# Nanobody mutations against a Ruoffia DUF1934 protein

The starting design was a nanobody (VHH) modelled against a DUF1934 domain-containing protein from Ruoffia. All structures and effects described here came from computation, not from experiment. Residues are numbered sequentially along each chain, without an antibody numbering scheme.

Target sequence: MQRKNIYLEVDQKIRYHKQAHKDEWLLETKGELVDLKTFSKISYVDREDIPIEVKWYTQRDAGHLIAEIKQPQYTLTFNPSKQTYTFYMTPQGLWELAVETEKVQFSETETGVKLMIQYQVLINEEPLGDYEFQLHYRN

Starting nanobody: DVQLQESGGGLVQAGGSLRLSCAASGSILSFYIVGWWRQAPGKEREFVARIILLNDKSLADSVKGRFTISIDSAENTLALQMNRLKPEDTAVYYCFADSPDAYWGQGTQVTVSS

Structure prediction before any mutation:
């Protein structure tokens, strides 16, 4: 198990289907990288002090990446080969969130490493919008 | 059929504060996205603030640090706290909700005098 302190740039974007607008949240922070044979994981705290874990691994036999983003309220799983599901607890009851993953890409850059996830979040089979998560890290 | 009704608009001097409220005919907590947009005379409607999935908050750059968006579950309202108001904030403010159809309120006038 190798644990490393890292520098992170995190960019989350949403392009809404029913609004002529988009959202972007940018964060520069420090975190911890854990590399194991079976997966890699980054842990950090967002600007609202919410602990975030981003985990990824290569799906055996298929050769594509699977990613997970975990926070206290829910975990999103990103699998390009199938729709995944999570439950989001609200004061009005339980919402079922579906995740339709277009792409999970891992690449090296001149300054470090980039993880990019393109997906949609659906509630009751209706997409909220087009989402893009990017995480750049370096030692 | 969802109905949204804004309140709390009015005339205020620059540097002042106003609090807008939006009441929904159903539970405000049942909407996936709730927020505020505004339209000044002769301009296109523009985004002000929103809450996504009852959690994530976004504000336009022009109001960040001055405006706060929140849900008051006890009153069943969406609120917009507007501090350090400027004449440029003068507009009709519209409540917006999406679940999965989009709904708009009729608007409330905010006028900020210099």
């Amino acid at each position: 198990m190798q644990r490393k302190n890292i520098y992170l740039e995190v960019d989350q974007k949403i392009r809404y289907h029913k609004q002529a607008h988009k959202d972007e949240w940018l964060l520069e922070t420090k975190g911890e990288l854990v590399d194991l044979k079976t997966f890699s994981k980054i842990s950090y705290v967002d600007r609202e002090d919410i602990p975030i874990e981003v985990k990824w691994y290569t799906q055996r036999d298929a050769g594509h990446l699977i990613a997970e983003i975990k926070q206290p309220q829910y975990t999103l799983t990103f699998n390009p080969s199938k729709q995944t599901y999570t439950f989001y607890m609200t004061p009005q009851g339980l919402w079922e969130l579906a995740v339709e993953t277009e792409k999970v890409q891992f690449s090296e850059t001149e300054t470090g490493v980039k993880l990019m996830i393109q997906y949609q979040v659906l509630i009751n089979e209706e997409p909220l919008g087009d989402y893009e998560f990017q995480l750049h890290y370096r030692n | 059929d969802v109905q949204l009704q804004e309140s709390g608009g009015g005339l205020v001097q620059a540097g002042g504060s106003l609090r807008l409220s939006c009441a929904a005919s159903g539970s405000i907590l049942s909407f996936y996205i709730v927020g505020w947009w505004r339209q000044a005379p002769g301009k296109e409607r523009e985004f002000v603030a929103r809450i996504i999935l009852l959690n994530d908050k976004s504000l336009a750059d022009s109001v960040k640090g001055r405006f706060t968006i929140s849900i008051d579950s006890a009153e069943n309202t969406l609120a917009l706290q507007m501090n350090r108001l400027k004449p440029e904030d003068t507009a009709v403010y519209y409540c917006f909700a999406d679940s999965p159809d989009a709904y708009w309120g009729q608007g409330t006038q905010v006028t900020v005098s210099s």

The nanobody sat mostly on the target's strands, using all three CDR loops. CDR1 reached the target's Pro91, Gln92 and a hydrophobic patch formed by Trp95, Ile123 and Leu128. CDR2 shared that patch and extended across target Tyr16, Asp23 and Trp25. CDR3 met the target loop carrying Lys18 and Gln19, while framework residues Trp37 and Phe47 rested against target His21.

Each candidate was built on and compared with the baseline, meaning the best design up to that point.

## R50I/F96L

Arg50 in CDR2 lay against the target's Tyr16, hydrogen-bonded to its Gln19 and His21, and formed a salt bridge with its Asp23. Phe96 in CDR3 rested on target Gln19. Engineered into the baseline, R50I/F96L was predicted to loosen binding.

Leu96 still reached Gln19, but Ile50 made no lasting contact, and the nanobody's Ile33, Trp37 and Ile52 each lost one. Removing arginine's polar network was a likely cause, although the two mutations were not separated.

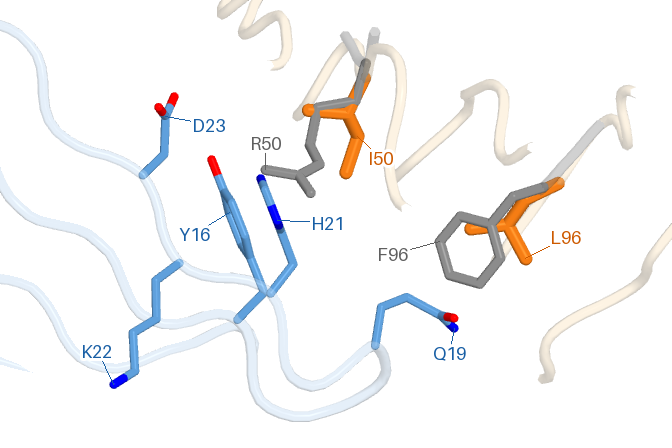
R50I/F96L near target Tyr16, Gln19, His21 and Asp23, with old side chains in gray, new ones in orange and target residues in blue. These views use one predicted model apiece and draw its polar contacts as dashes; the text counts only contacts that most of the models share.

## L54F/F96Y

Leu54 in CDR2 sat against the target's Thr90 and Trp95, and Phe96 against its Gln19. Introducing L54F/F96Y gave a decline in predicted binding.

Phe54 added target Tyr88 to its contacts, while Tyr96 only grazed Gln19. The nanobody's Leu29 lost target Gln92, and Leu53 lost Trp95. The bulkier side chains may have displaced their neighbours, offsetting the added contact.

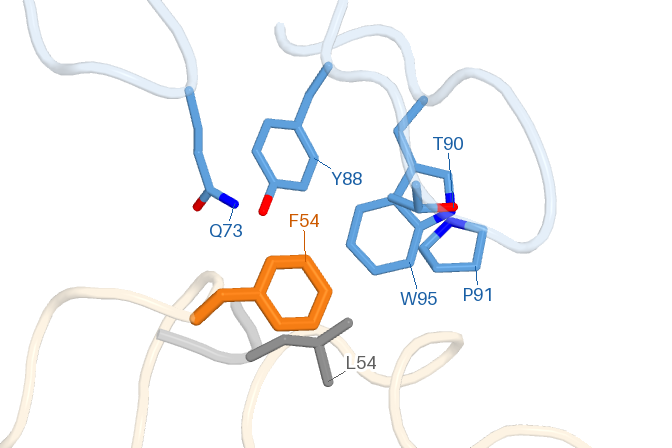
L54F beside target Tyr88, Thr90 and Trp95.

## R50Y

This candidate changed only Arg50, the partner of target Tyr16, Gln19, His21 and Asp23. As a result of R50Y, much of the predicted affinity was lost.

The complex could not be modelled with confidence. Tyrosine can hydrogen-bond, but it probably could not replace a flexible, positively charged side chain that paired with Asp23 and served two other polar partners.

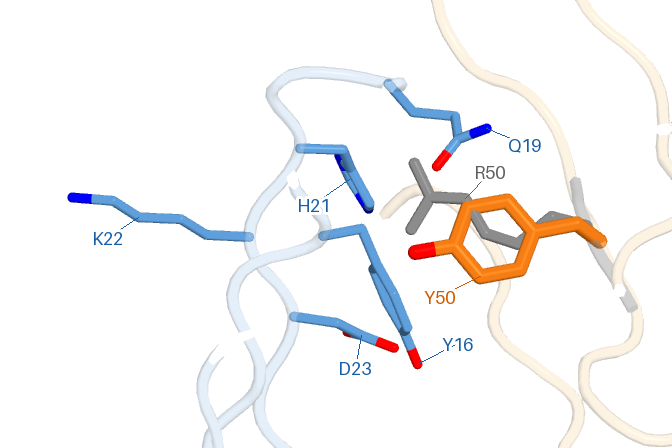
R50Y among target Tyr16, Gln19, His21 and Asp23.

## Y32F/F96I

Tyr32 in CDR1 touched the target's Trp95, Ile123 and Leu128 and hydrogen-bonded to its Asn124; Phe96 contacted its Gln19. In the prediction, Y32F/F96I looked like a far worse binder than the baseline.

No reliable pose emerged. Losing the tyrosine hydroxyl could have broken the bond to Asn124, but the β-branched Ile96 may also have fitted poorly.

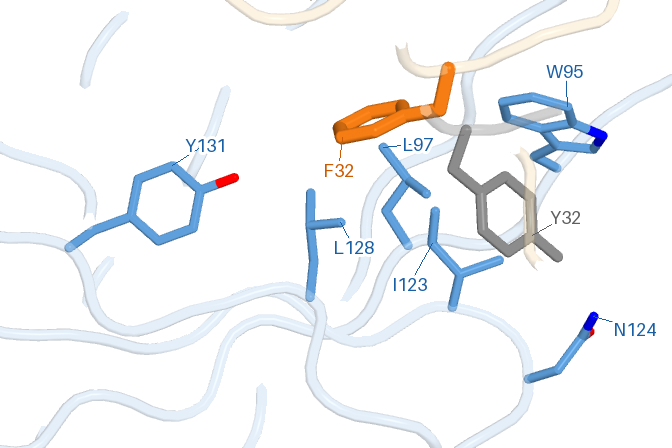
Y32F near target Trp95, Ile123, Asn124 and Leu128.

## L54F/F96W

Larger aromatics replaced Leu54, which contacted target Thr90 and Trp95, and Phe96, which contacted target Gln19. Built into the baseline, L54F/F96W greatly loosened predicted binding.

The nanobody's placement became uncertain. Since L54F/F96Y had fared less badly, tryptophan appeared harder to accommodate at position 96 than tyrosine, at least alongside Phe54.

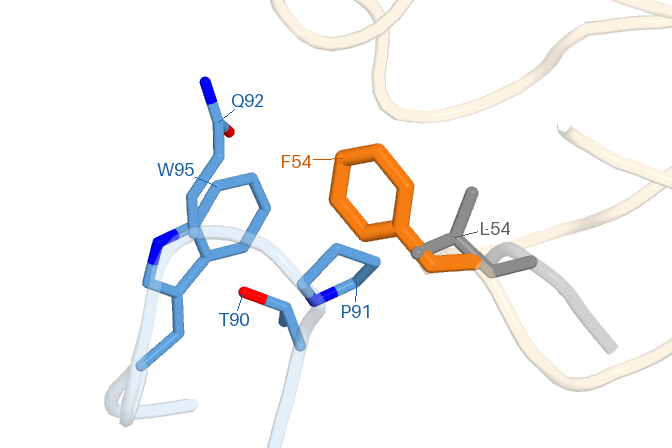
L54F next to target Thr90, Pro91 and Trp95.

## S58P

Ser58 in CDR2 hydrogen-bonded to the target's Asp23 and leaned on its Trp25. Introducing S58P brought a steep decline in predicted binding.

There was no dependable pose to inspect. Proline has neither a hydroxyl nor a backbone NH to donate, and its ring may also have distorted the backbone where neighbouring Lys57 bonded to target Trp25.

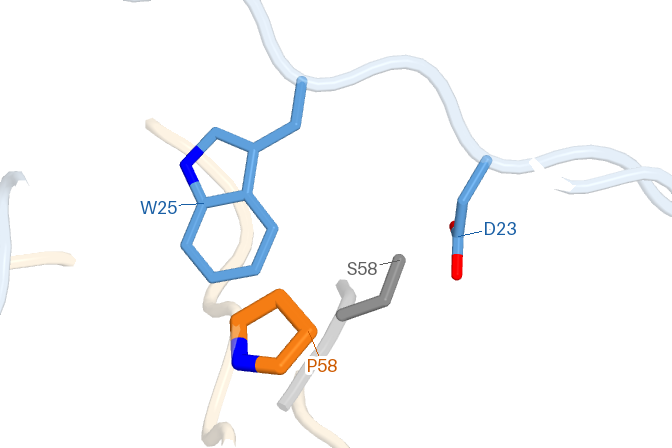
S58P beside target Asp23 and Trp25.

## I52E/D101S

The nanobody's Ile52 in CDR2 lay against target Tyr16 and Trp25, while Asp101 in CDR3 only brushed target Lys18. With I52E/D101S, predicted affinity fell sharply.

The model settled on no convincing arrangement. A carboxylate among aromatic rings and near target Asp23 would plausibly be costly, though removing a negative charge near Lys18 could have contributed.

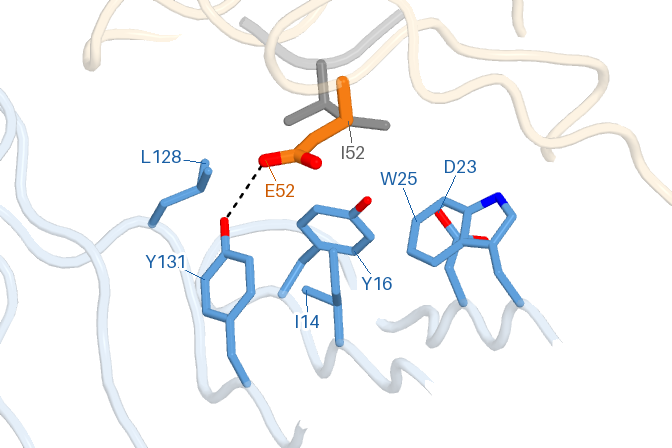
I52E near target Tyr16, Asp23 and Trp25.

## L29F/S30G

In CDR1, Leu29 contacted the target's Pro91 and Gln92, and Ser30 lightly touched its Gln92 and Trp95. The L29F/S30G variant looked like a better binder than the baseline in the prediction, and it became the new baseline.

Phe29 rested on Pro91 alone, Gly30 remained marginal, and Tyr32 lost its contact with target Leu128. Aromatic rings often stack well on proline, which may explain the gain, but this candidate did not separate the two mutations.

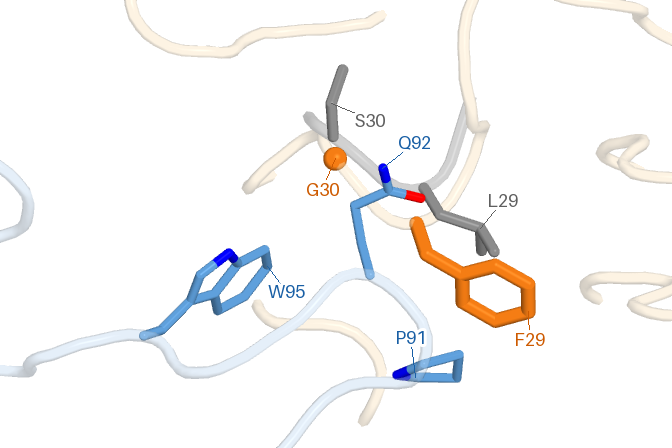
L29F/S30G beside target Pro91, Gln92 and Trp95.

## L53S

Leu53 in CDR2 made a backbone hydrogen bond to the target's Tyr88 and nestled against its Trp95 and Leu128. Engineered into the baseline, L53S was predicted to loosen binding severely.

No trustworthy pose remained. Serine could in principle keep the backbone bond, so the loss of hydrophobic bulk was the likelier problem.

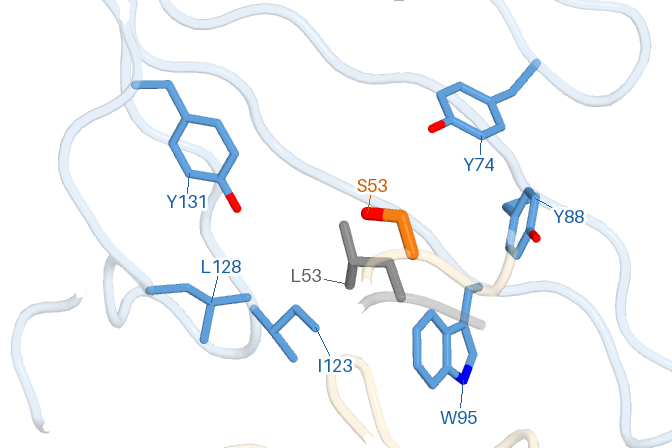
L53S near target Tyr88, Trp95, Ile123 and Leu128.

## S27D/N55I

In the baseline, Ser27 in CDR1 hydrogen-bonded to target Gln92, and Asn55 in CDR2 to target Gln71. Introducing S27D/N55I produced a decline in predicted binding.

Asp27 kept the bond and also pressed against Gln92. Ile55 exchanged its polar contact for packing on target Tyr74 and Tyr88. Elsewhere, Tyr32 lost target Trp95 and Phe47 lost target His21, so the new packing may not have repaid the contacts given up.

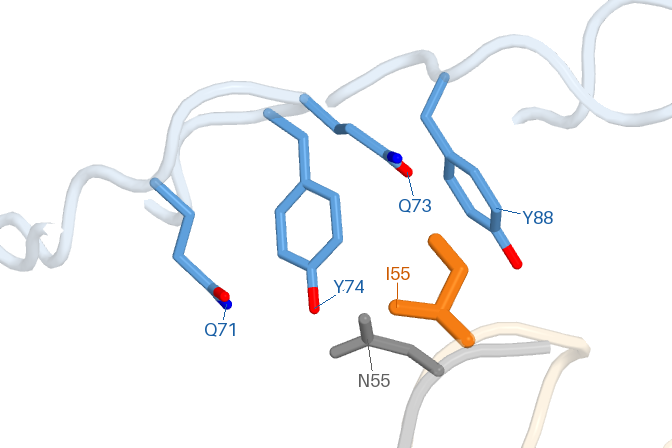
N55I near target Gln71, Tyr74 and Tyr88.

## F29S/Y32F

Phe29 covered the target's Pro91, while Tyr32 touched its Trp95 and Ile123 and hydrogen-bonded to its Asn124. As a result of F29S/Y32F, a great deal of predicted affinity was lost.

Ser29 hardly reached Pro91. Phe32 kept the hydrophobic contacts and added target Leu128, but made no bond to Asn124. Either the uncovered proline or the missing hydrogen bond could have driven the drop.

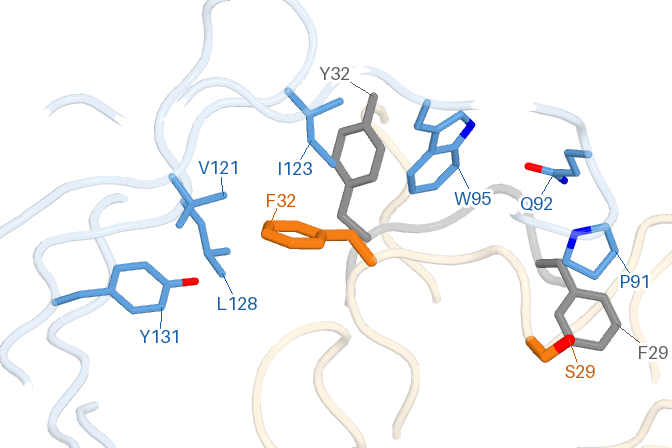
F29S/Y32F near target Pro91, Trp95, Ile123 and Leu128.

## D98E

Asp98 in CDR3 had formed a salt bridge with target Lys18 in the starting model, but in this baseline it only skimmed Lys18 and Gln19. The D98E variant was predicted to be a better binder and was carried forward as the baseline.

Glu98 packed against Lys18. Its extra methylene probably supplied the reach while keeping a complementary charge nearby, although no salt bridge was seen.

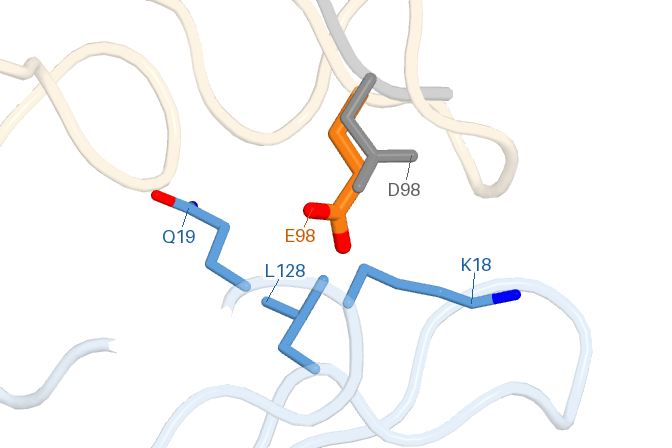
D98E beside target Lys18 and Gln19.

## G30L/R50V

Gly30 lay at the fringe of target Gln92 and Trp95, while Arg50 engaged target Tyr16, Gln19, His21 and Asp23. Added to the baseline, G30L/R50V drastically loosened predicted binding.

Leu30 contacted Gln92 and Leu53 picked up target Leu97, but Val50 scarcely reached Tyr16 and the nanobody's Ile52 lost target Trp25. The result fitted the earlier losses on replacing Arg50, though a cost from Leu30 could not be excluded.

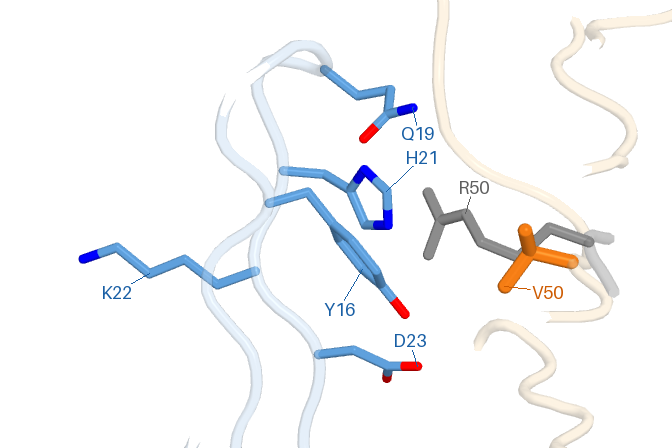
R50V among target Tyr16, Gln19, His21 and Asp23.

## L54E

This mutation placed an acid at Leu54, which had contacted target Thr90 and Trp95. Introducing L54E led to a large decline in predicted binding.

Glu54 kept Thr90 but lost Trp95, and Tyr32 no longer bonded to target Asn124. Taken with the phenylalanine candidates, this suggested that the site suited a nonpolar side chain of moderate size.

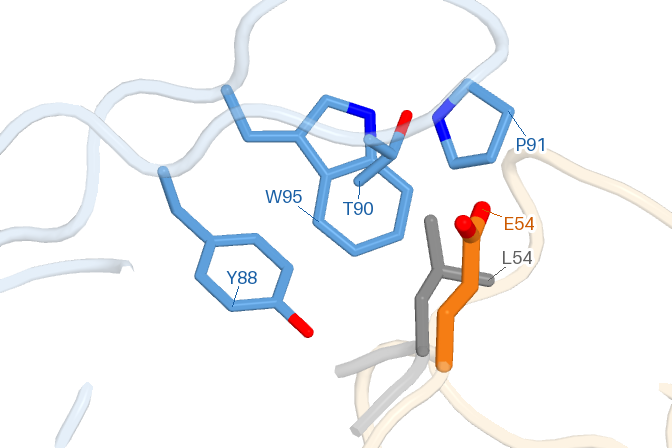
L54E near target Tyr88, Thr90 and Trp95.

## L53G/F96G

Leu53 contacted target Trp95 and Leu128 and bonded through its backbone to target Tyr88; Phe96 lay on target Gln19. As a result of L53G/F96G, predicted affinity dropped steeply.

The nanobody could not be placed reliably. Two glycines probably left gaps and made the backbone more flexible. The outcome agreed with L53S but said little about position 96 alone.

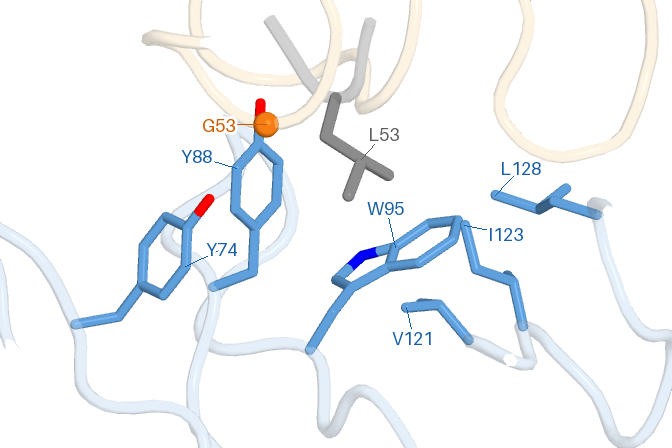
L53G near target Tyr88, Trp95, Ile123 and Leu128.

## I52L/N55R

The nanobody's Ile52 contacted target Tyr16 and Trp25. In this baseline, Asn55 made only glancing contact with target Gln71, Gln73, Tyr74 and Tyr88. The I52L/N55R variant looked like a better binder in the prediction and replaced the baseline.

Leu52 kept Tyr16 and traded Trp25 for target Leu128, while Ser58 also lost Trp25. Arg55 formed a salt bridge with the target's Asp46, lay against the target's Ile50 and hydrogen-bonded to its Gln71. Arginine's reach and charge offered a plausible explanation, but Leu52 may have shared in the gain.

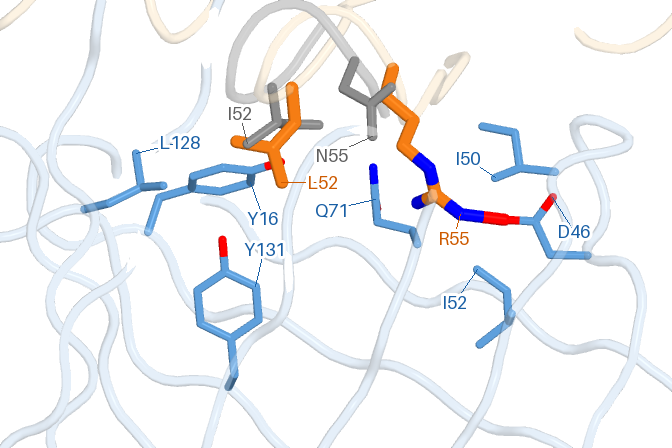
I52L/N55R with target Tyr16, Asp46, Ile50, Gln71 and Leu128.

## Y32I

Tyr32 still contacted target Trp95 and Ile123 and hydrogen-bonded to target Asn124. Engineered into the baseline, Y32I was predicted to loosen binding.

Ile32 touched target Ile123 and Leu128 but neither Trp95 nor Asn124. Arg50 also lost its hydrogen bond to target His21, and Leu53 its contact with Leu128. Together with the Y32F candidates, this suggested that hydrophobic packing alone could not replace tyrosine's hydroxyl-bearing ring.

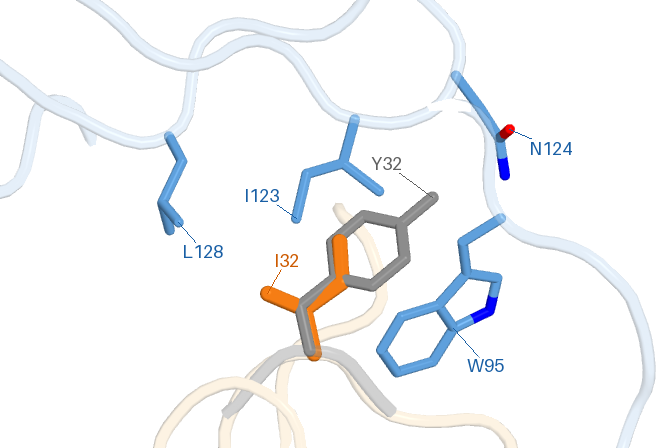
Y32I near target Trp95, Ile123, Asn124 and Leu128.

## G30S

This mutation restored the original serine in place of Gly30, which made only faint contact with target Gln92 and Trp95. Introducing G30S gave essentially no shift in predicted binding, and the baseline kept glycine.

Ser30 was just as peripheral. This pointed to Phe29 as the likely source of the L29F/S30G gain, although the comparison was made in a later background.

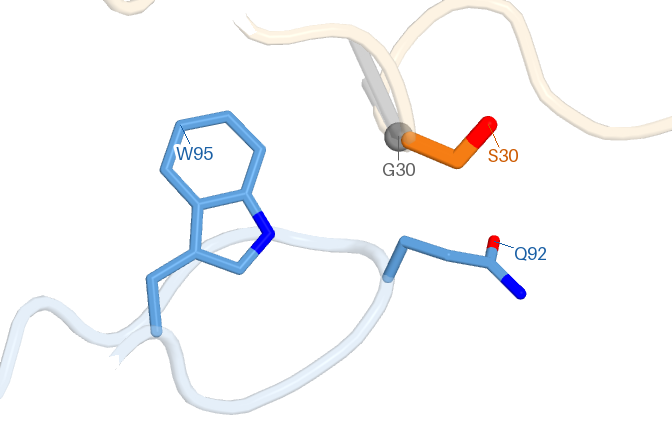
G30S beside target Gln92 and Trp95.

## The final design

The best design overall carried L29F/S30G/I52L/N55R/D98E. It was predicted to bind far better than the starting nanobody, and its interface was modelled with confidence.

Final nanobody: DVQLQESGGGLVQAGGSLRLSCAASGSIFGFYIVGWWRQAPGKEREFVARILLLRDKSLADSVKGRFTISIDSAENTLALQMNRLKPEDTAVYYCFAESPDAYWGQGTQVTVSS

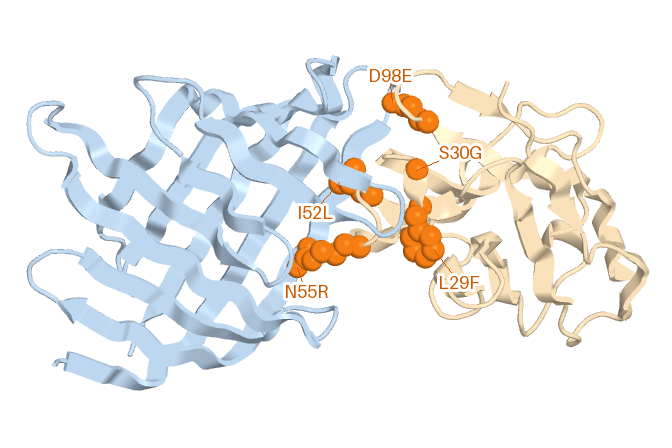
The whole final complex, with the target in pale blue, the nanobody in pale orange and side chains that differ from the start as orange spheres.

## What the predictions favored against this target

CDR2 carried much of the interface. The predictions favored arginine at binder position 50, facing target Gln19, His21 and Asp23, and serine at 58, also bonded to Asp23. Leucines at 53 and 54 suited the surface around target Trp95. The preferred pairing at 52 and 55 was leucine against target Tyr16 and Leu128, with arginine reaching target Asp46 and Gln71.

In CDR1, the predictions favored phenylalanine at 29 on target Pro91 and tyrosine at 32, which combined hydrophobic packing with a bond to target Asn124. Position 30 accepted glycine or serine. In CDR3, glutamate at 98 suited target Lys18 better than aspartate did. Phe96 seemed worth keeping, though it was never changed alone.

The predictions argued against replacing Arg50 or Tyr32, shrinking Leu53, putting proline at 58, or placing an acid at 54 and probably at 52. Extra bulk at 54 and 96 together also fared poorly. New hydrophobic contacts did not rescue candidates that gave up established hydrogen bonds or salt bridges.